Scientist: The surface this nanobody covers is a patch of strands, with neighboring loops and helices, on an HTH arsR-type domain-containing protein from Hyphomicrobiales.

The target sequence is: MPSPAPDIEIAALGPAEIRSAAEVFKGLGHDGRLAALAFLADGEKSVGDICDHLHLNQPATSQILAALRASRLVAFRRDGKNVLYQLAAPELADLIRIAGRLKF

The starting nanobody is: QVQLQESGGGLVQPGGSLRLSCAASGSISSNDNVGWYRQAPGKQREPVAISYSGGRTSYAEPVKGRFTISRDNAQNKVYLQMNSLKPEDTAVYYCWLLSSSSLEASWGQGTQVTVSS

Colleague: Numbering runs sequentially along each chain, without an antibody scheme. All structures and binding effects here are computed, not measured, and may be mistaken. Each variant is compared with the baseline, the best design so far.

Scientist: In the binder's CDR2, Y52 rests on target A89 and hydrogen-bonds to E91, while R56 forms a salt bridge with E91. In CDR3, S100 bonds to target R72, and L103 lies against R69, R72 and F76, pairing backbones with F76. Is binding lower or higher after Y52→D/R56→D/S100→N/L103→P?

Colleague: Much lower, as predicted, with no reliable placement. The aspartates probably repel target E91, and proline lacks a backbone NH for pairing, though the four effects can't be separated.

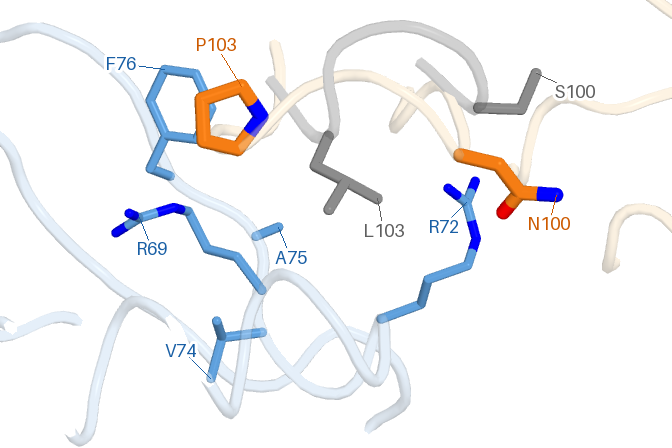
L103→P/S100→N, laid onto the baseline pose near target R69, R72 and F76, with old side chains gray, new ones orange and target residues blue. The close-ups each come from a single predicted structure, whose polar contacts are dashed; the text follows the consensus of the predictions, so the two can differ.

Scientist: Binder S58 in CDR2 hydrogen-bonds to target E91, and L98 in CDR3 touches A75 and A88. How does S58→R/L98→Y affect affinity?

Colleague: Predicted affinity falls sharply, and the docking is uncertain. Arginine might complement E91, but either larger side chain could fit poorly.

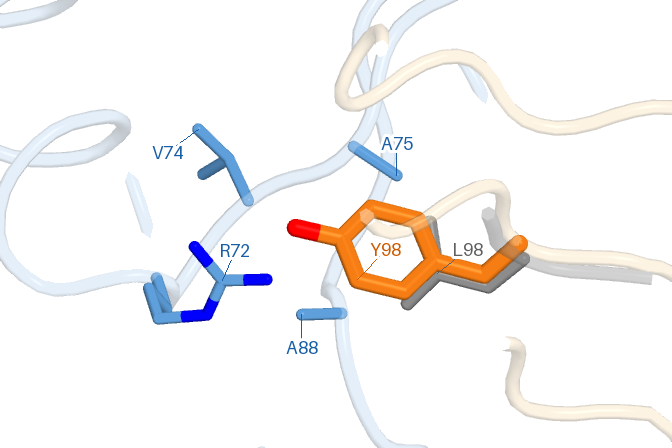
L98→Y near target R72, A75 and A88.

Scientist: Binder Y52 and S58 both bond to target E91. In CDR3, S102 grazes F76 and E104 leans on it. Is Y52→L/S58→N/S102→V/E104→R likely to be stickier?

Colleague: No, likely far less sticky, and no dependable pose emerges. Leucine cannot keep tyrosine's hydrogen bond, which may be part of the cost.

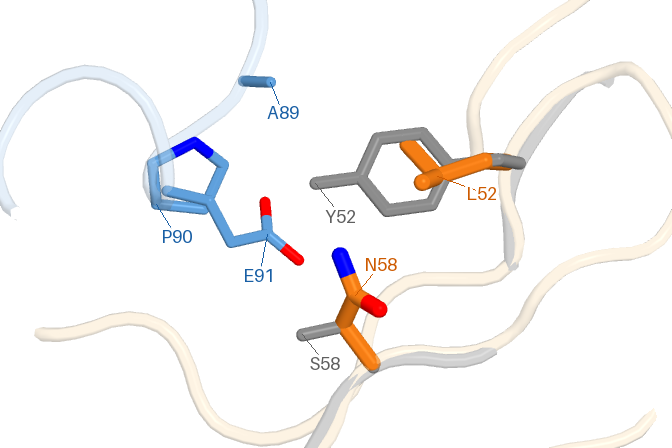
Y52→L/S58→N, laid onto the baseline pose near target A89, P90 and E91.

Scientist: Is E104→P alone worth pursuing, given that the binder's glutamate lies against target F76?

Colleague: No, it is predicted to bind far worse, with no settled pose. Its neighbors, binder L103 and A105, both pair with the backbone of F76, so proline probably distorts that strand-like stretch.

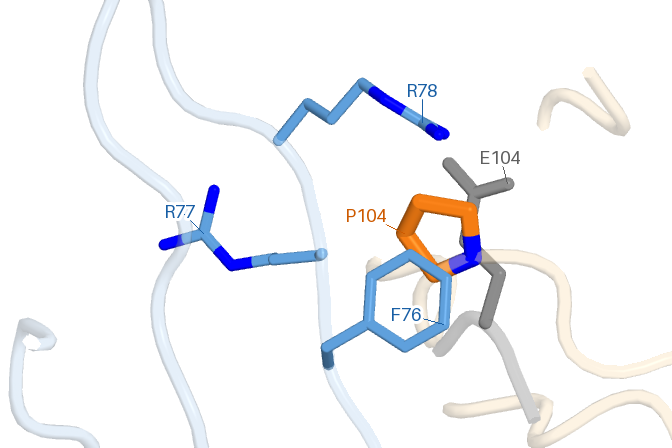
E104→P, laid onto the baseline pose near target F76, R77 and R78.

Scientist: Does Y52→P/S58→N/L98→M/L103→F make a better or worse binder? The first two positions hold target E91, L98 meets A75 and A88, and L103 meets R69, R72 and F76.

Colleague: A much worse one, by prediction, without a trustworthy placement. Both loops change, so the cause is unclear, though proline sacrifices the tyrosine's ring and hydroxyl.

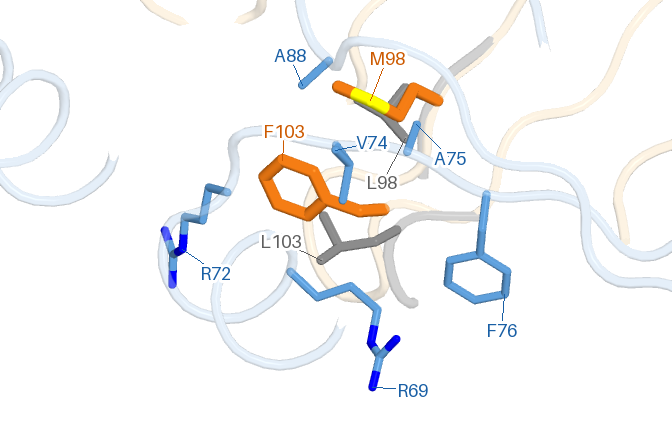
L103→F/L98→M near target R69, R72, F76 and A88.

Scientist: Binder Y52 covers target A89 and E91, while S102 only brushes F76. Is binding lower or higher after Y52→S/S102→D?

Colleague: Far lower in the prediction, and the pose is unresolved. Serine keeps a hydroxyl but is probably too short to stand in for tyrosine, and the aspartate may contribute too.

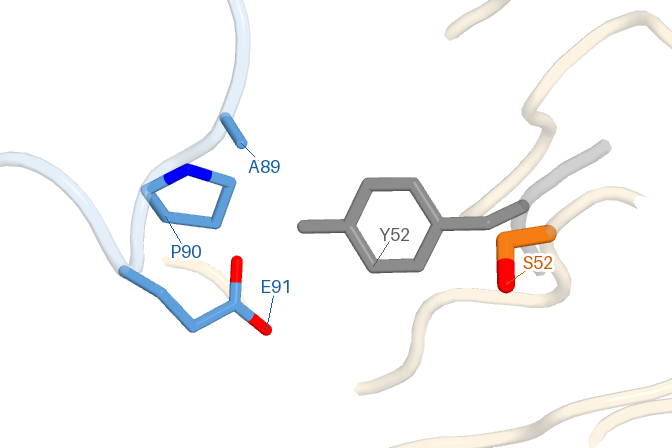
Y52→S near target A89, P90 and E91.

Scientist: What does Y52→F do to affinity? It removes only the hydroxyl that bonds to target E91.

Colleague: Predicted affinity decreases. The ring still lies against A89 and E91, but the hydrogen bond is gone, suggesting the hydroxyl itself matters. The starting design remains the baseline.

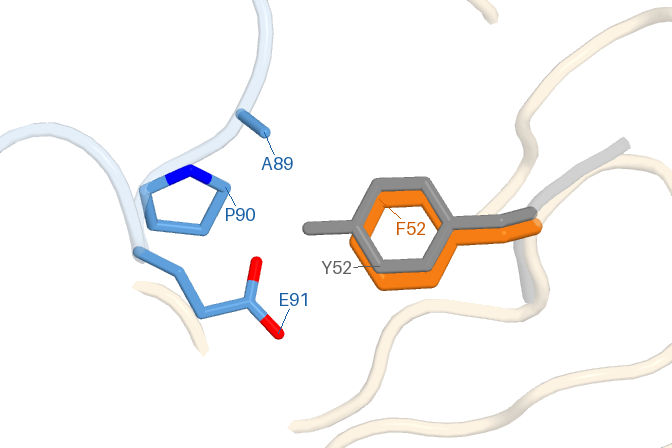
Y52→F near target A89, P90 and E91.

Scientist: Binder S53 and S99 make no lasting target contact, S102 skims F76, and A105 pairs backbones with F76. Is S53→G/S99→E/S102→T/A105→S likely to be stickier?

Colleague: Yes, likely stickier, and all four enter the baseline. S105 keeps the pairing and adds a hydrogen bond to the F76 backbone. G53 and E99 have no steady contact, and T102 still only skims F76. Elsewhere, binder W96 settles against target Q86 and S100 gains a bond to R72. The serine's hydroxyl plausibly helps, but its contribution isn't isolated.

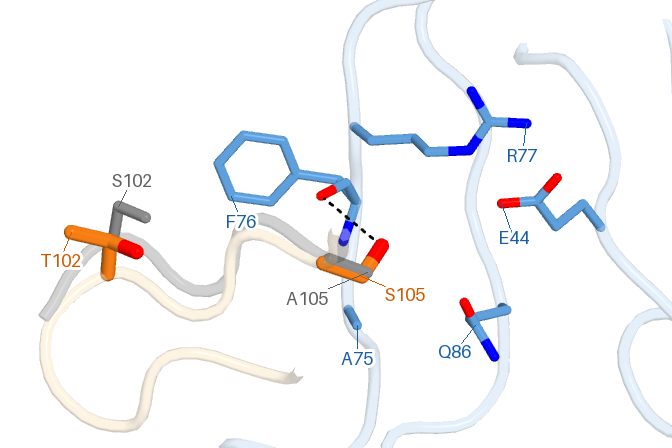
A105→S/S102→T near target A75, F76 and R77.

Scientist: Is I50→V/L98→M/L103→E/S105→R worth pursuing? Binder I50 in CDR2 touches target P90, L98 touches A75 and A88, and L103 and S105 pair with F76.

Colleague: No, it is predicted to bind far worse and has no convincing pose. Charged side chains may disrupt the close fit along F76, even with target arginines near the glutamate.

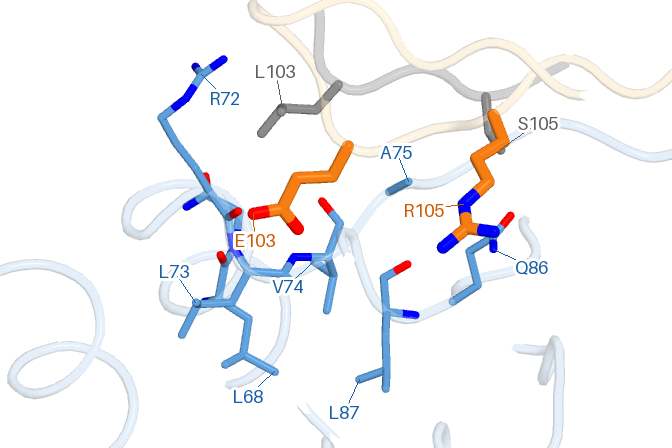
L103→E/S105→R, laid onto the baseline pose near target R69, R72 and Q86.

Scientist: Binder E104 still leans on target F76. Does E104→L make a better or worse binder?

Colleague: A better one, by prediction, and it joins the baseline. Leucine touches the same residue, and a nonpolar side chain presumably suits that aromatic ring better than a carboxylate does.

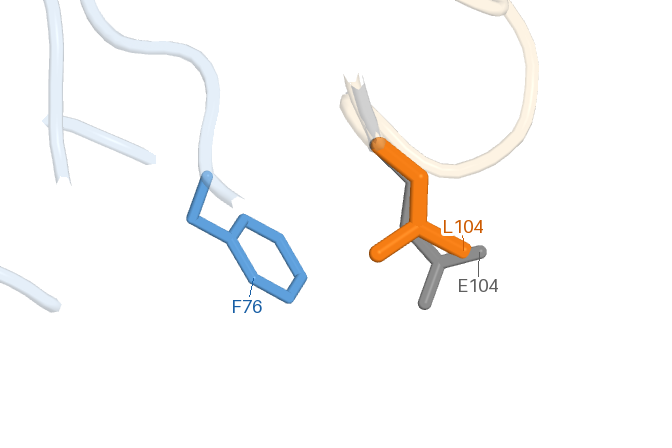
E104→L beside target F76.

Scientist: Binder I50 contacts target P90, and L98 contacts A75 and A88. Is binding lower or higher after I50→Y/L98→W?

Colleague: Higher, as modelled, and both are carried forward. Y50 spans A89 and P90 and hydrogen-bonds to the A88 backbone, while W98 keeps both alanines and reaches R72. Binder W96 now touches target A75, and S58 trades its E91 hydrogen bond for simple contact. Small target side chains probably leave room for these rings, though the credit can't be divided.

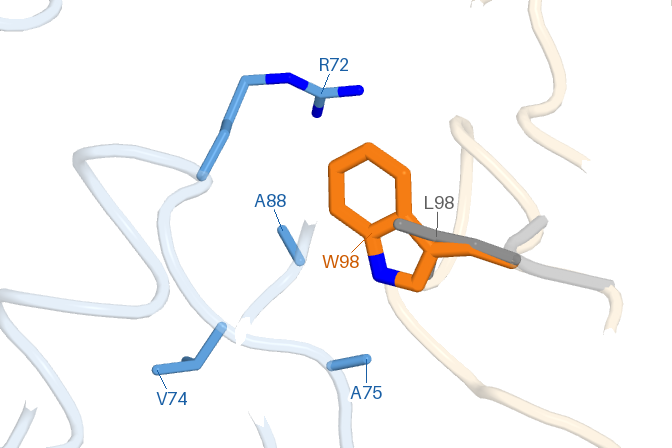
L98→W near target R72, A75 and A88.

Scientist: Binder L103 sits among target R69, R72 and F76. How does L103→F affect affinity?

Colleague: Predicted affinity drops steeply. Phenylalanine keeps the same partners and backbone pairing, so the contacts don't explain the loss. Its rigid ring may simply fit less well.

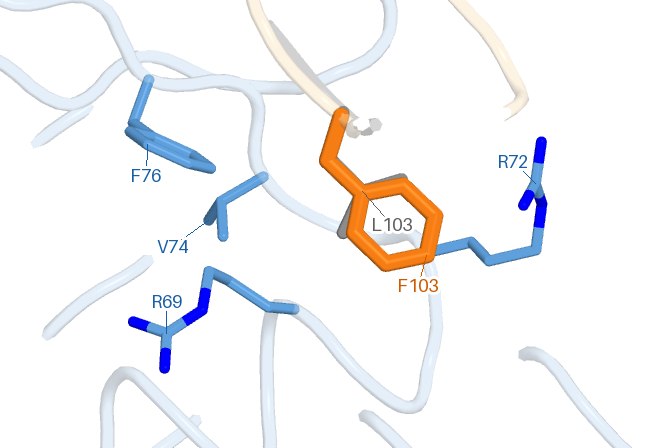
L103→F near target R69, R72 and F76.

Scientist: Is L104→D, at the binder leucine lying on target F76, likely to be stickier?

Colleague: No, likely much less sticky. Aspartate hardly reaches F76, and binder S58 regaining its bond to E91 doesn't compensate. A short, charged side chain probably leaves the ring poorly covered.

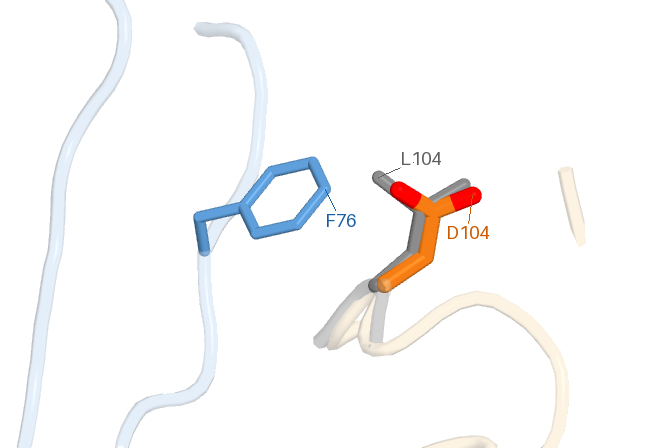
L104→D beside target F76.

Scientist: Binder Y50 engages target A88, A89 and P90, and S58 touches E91. L103 meets R69, R72 and F76, and L104 meets F76. Is Y50→H/S58→G/L103→I/L104→W worth pursuing?

Colleague: No, predicted binding is far worse, and the pose shifts. H50 retains only P90, G58 scarcely meets E91, I103 loses R72, and binder W96 leaves A75. W104 extends to target R77 and R78, but that apparently cannot offset the losses.

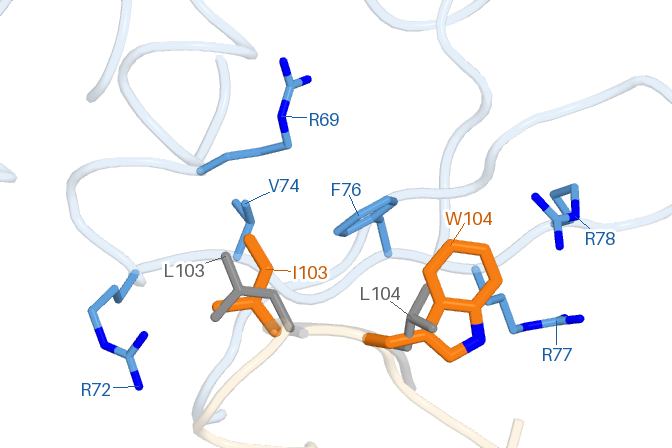
L103→I/L104→W near target R69, R72, F76, R77 and R78.

Scientist: Binder Y50 and W98 both engage target A88, while L104 and S105 hold F76. Does Y50→I/W98→L/L104→D/S105→P make a better or worse binder?

Colleague: A much worse one, by prediction, with no credible placement. It gives up both rings, includes the aspartate that is unfavorable alone, and removes a backbone NH that probably serves the F76 pairing.

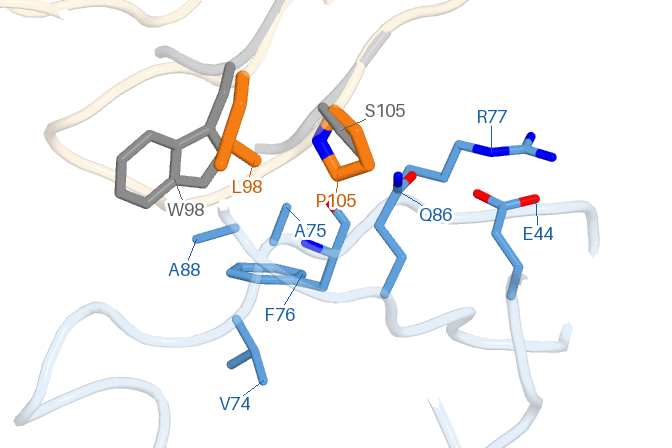
S105→P/W98→L, laid onto the baseline pose near target A75, F76 and A88.

Scientist: Binder Y52 rests on target A89 and bonds to E91. Is binding lower or higher after Y52→I?

Colleague: Much lower, as computed. Isoleucine makes no lasting target contact, and binder W96 loses A75, although S58 bonds to E91 again. Phenylalanine preserves contact here, so the ring's reach seems to matter as well as the hydroxyl.

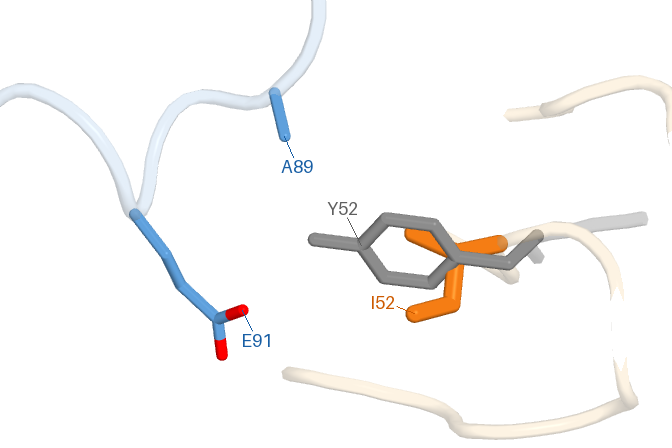
Y52→I near target A89 and E91.

Scientist: Binder Y50 bonds to the target's A88 backbone, and L103, L104 and S105 line F76. What does Y50→W/L103→V/L104→S/S105→Y do to affinity?

Colleague: Predicted affinity falls sharply, and the placement is unreliable. Shrinking both leucines may uncover F76, while the new rings may crowd their sites.

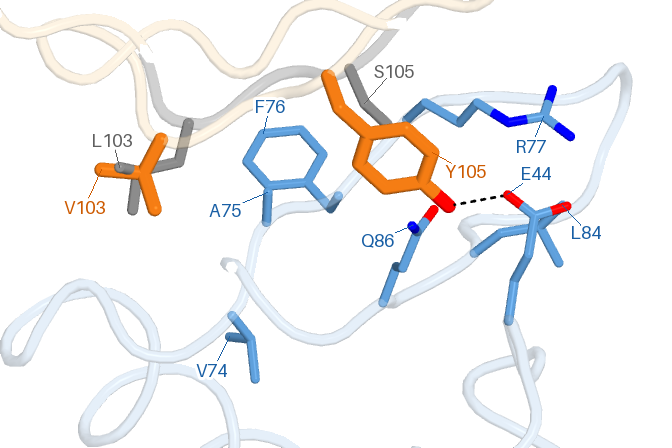
S105→Y/L103→V near target F76, R77 and Q86.

Scientist: Binder N33 in CDR1 grazes target A88, Y52 and S58 meet E91, and W98 covers R72, A75 and A88. Is N33→W/Y52→R/S58→K/W98→D likely to be stickier?

Colleague: No, likely far less sticky, with no clear pose. Positive charges near E91 apparently don't rescue a variant that loses the rings at 52 and 98.

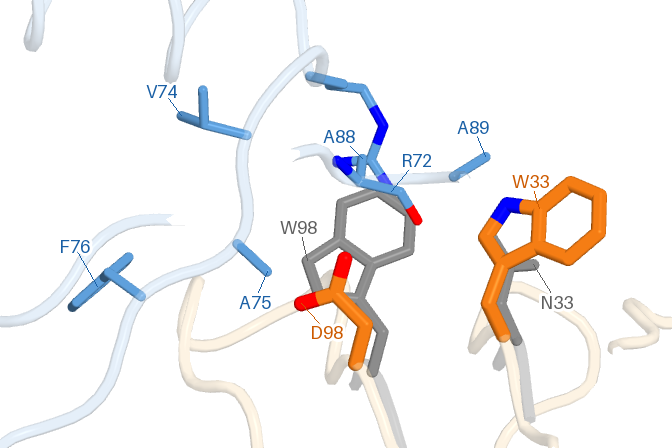
W98→D/N33→W, laid onto the baseline pose near target R72, A75 and A88.

Scientist: Binder Y52 bonds to target E91, and S105 to the F76 backbone. Is Y52→N/S105→Y worth pursuing?

Colleague: No, it is expected to bind far worse, and its docking is uncertain. Asparagine may fall short of E91, and tyrosine may be too bulky beside the paired backbones.

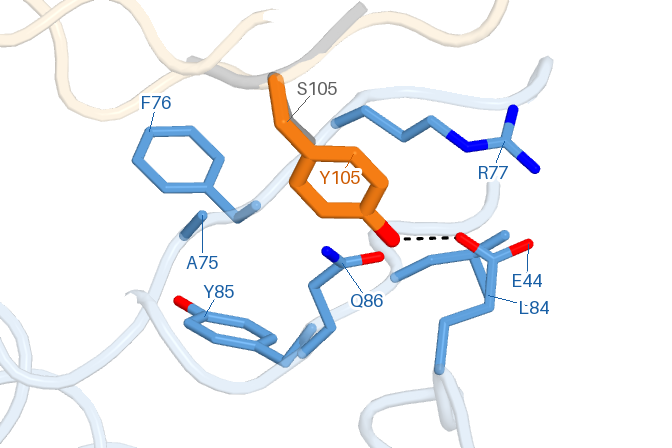
S105→Y near target F76, R77 and Q86.

Scientist: Which design is best overall?

Colleague: The baseline carrying I50→Y/S53→G/L98→W/S99→E/S102→T/E104→L/A105→S. It is predicted to bind far better than the start, with a confidently modelled interface.

Its sequence is: QVQLQESGGGLVQPGGSLRLSCAASGSISSNDNVGWYRQAPGKQREPVAYSYGGGRTSYAEPVKGRFTISRDNAQNKVYLQMNSLKPEDTAVYYCWLWESSTLLSSWGQGTQVTVSS

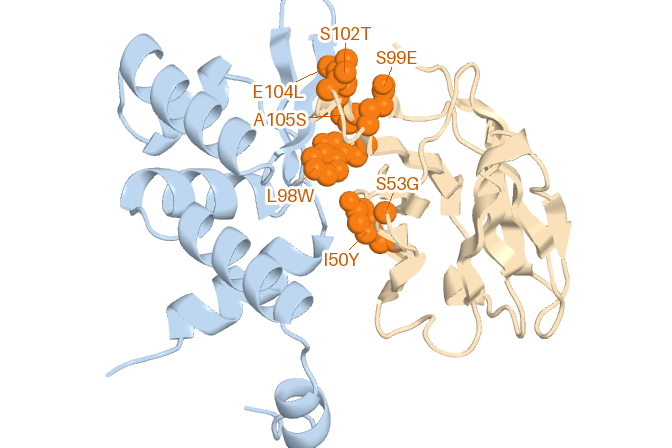
The whole final complex, target pale blue and binder pale orange, with side chains that differ from the start as orange spheres.

Scientist: What does this target want from a binder?

Colleague: The predictions favor a CDR3 that pairs with the backbone of target F76, with leucines at binder 103 and 104 and a small residue, here serine, at 105. Around target A88 to E91, they favor tyrosine at binder 52 for both ring and hydroxyl, and the Y50 and W98 combination over the neighboring alanines and proline.

The best design also retains binder R56's salt bridge to target E91, P47 against P90, W96 on Q86, S100 bonded to R72, and W107 against E44 and R77, though none is tested alone.

The predictions argue against replacing Y52, putting phenylalanine at 103, or putting proline or aspartate at 104. Proline or bulky residues at 105 also look unfavorable, but that evidence comes only from combined substitutions.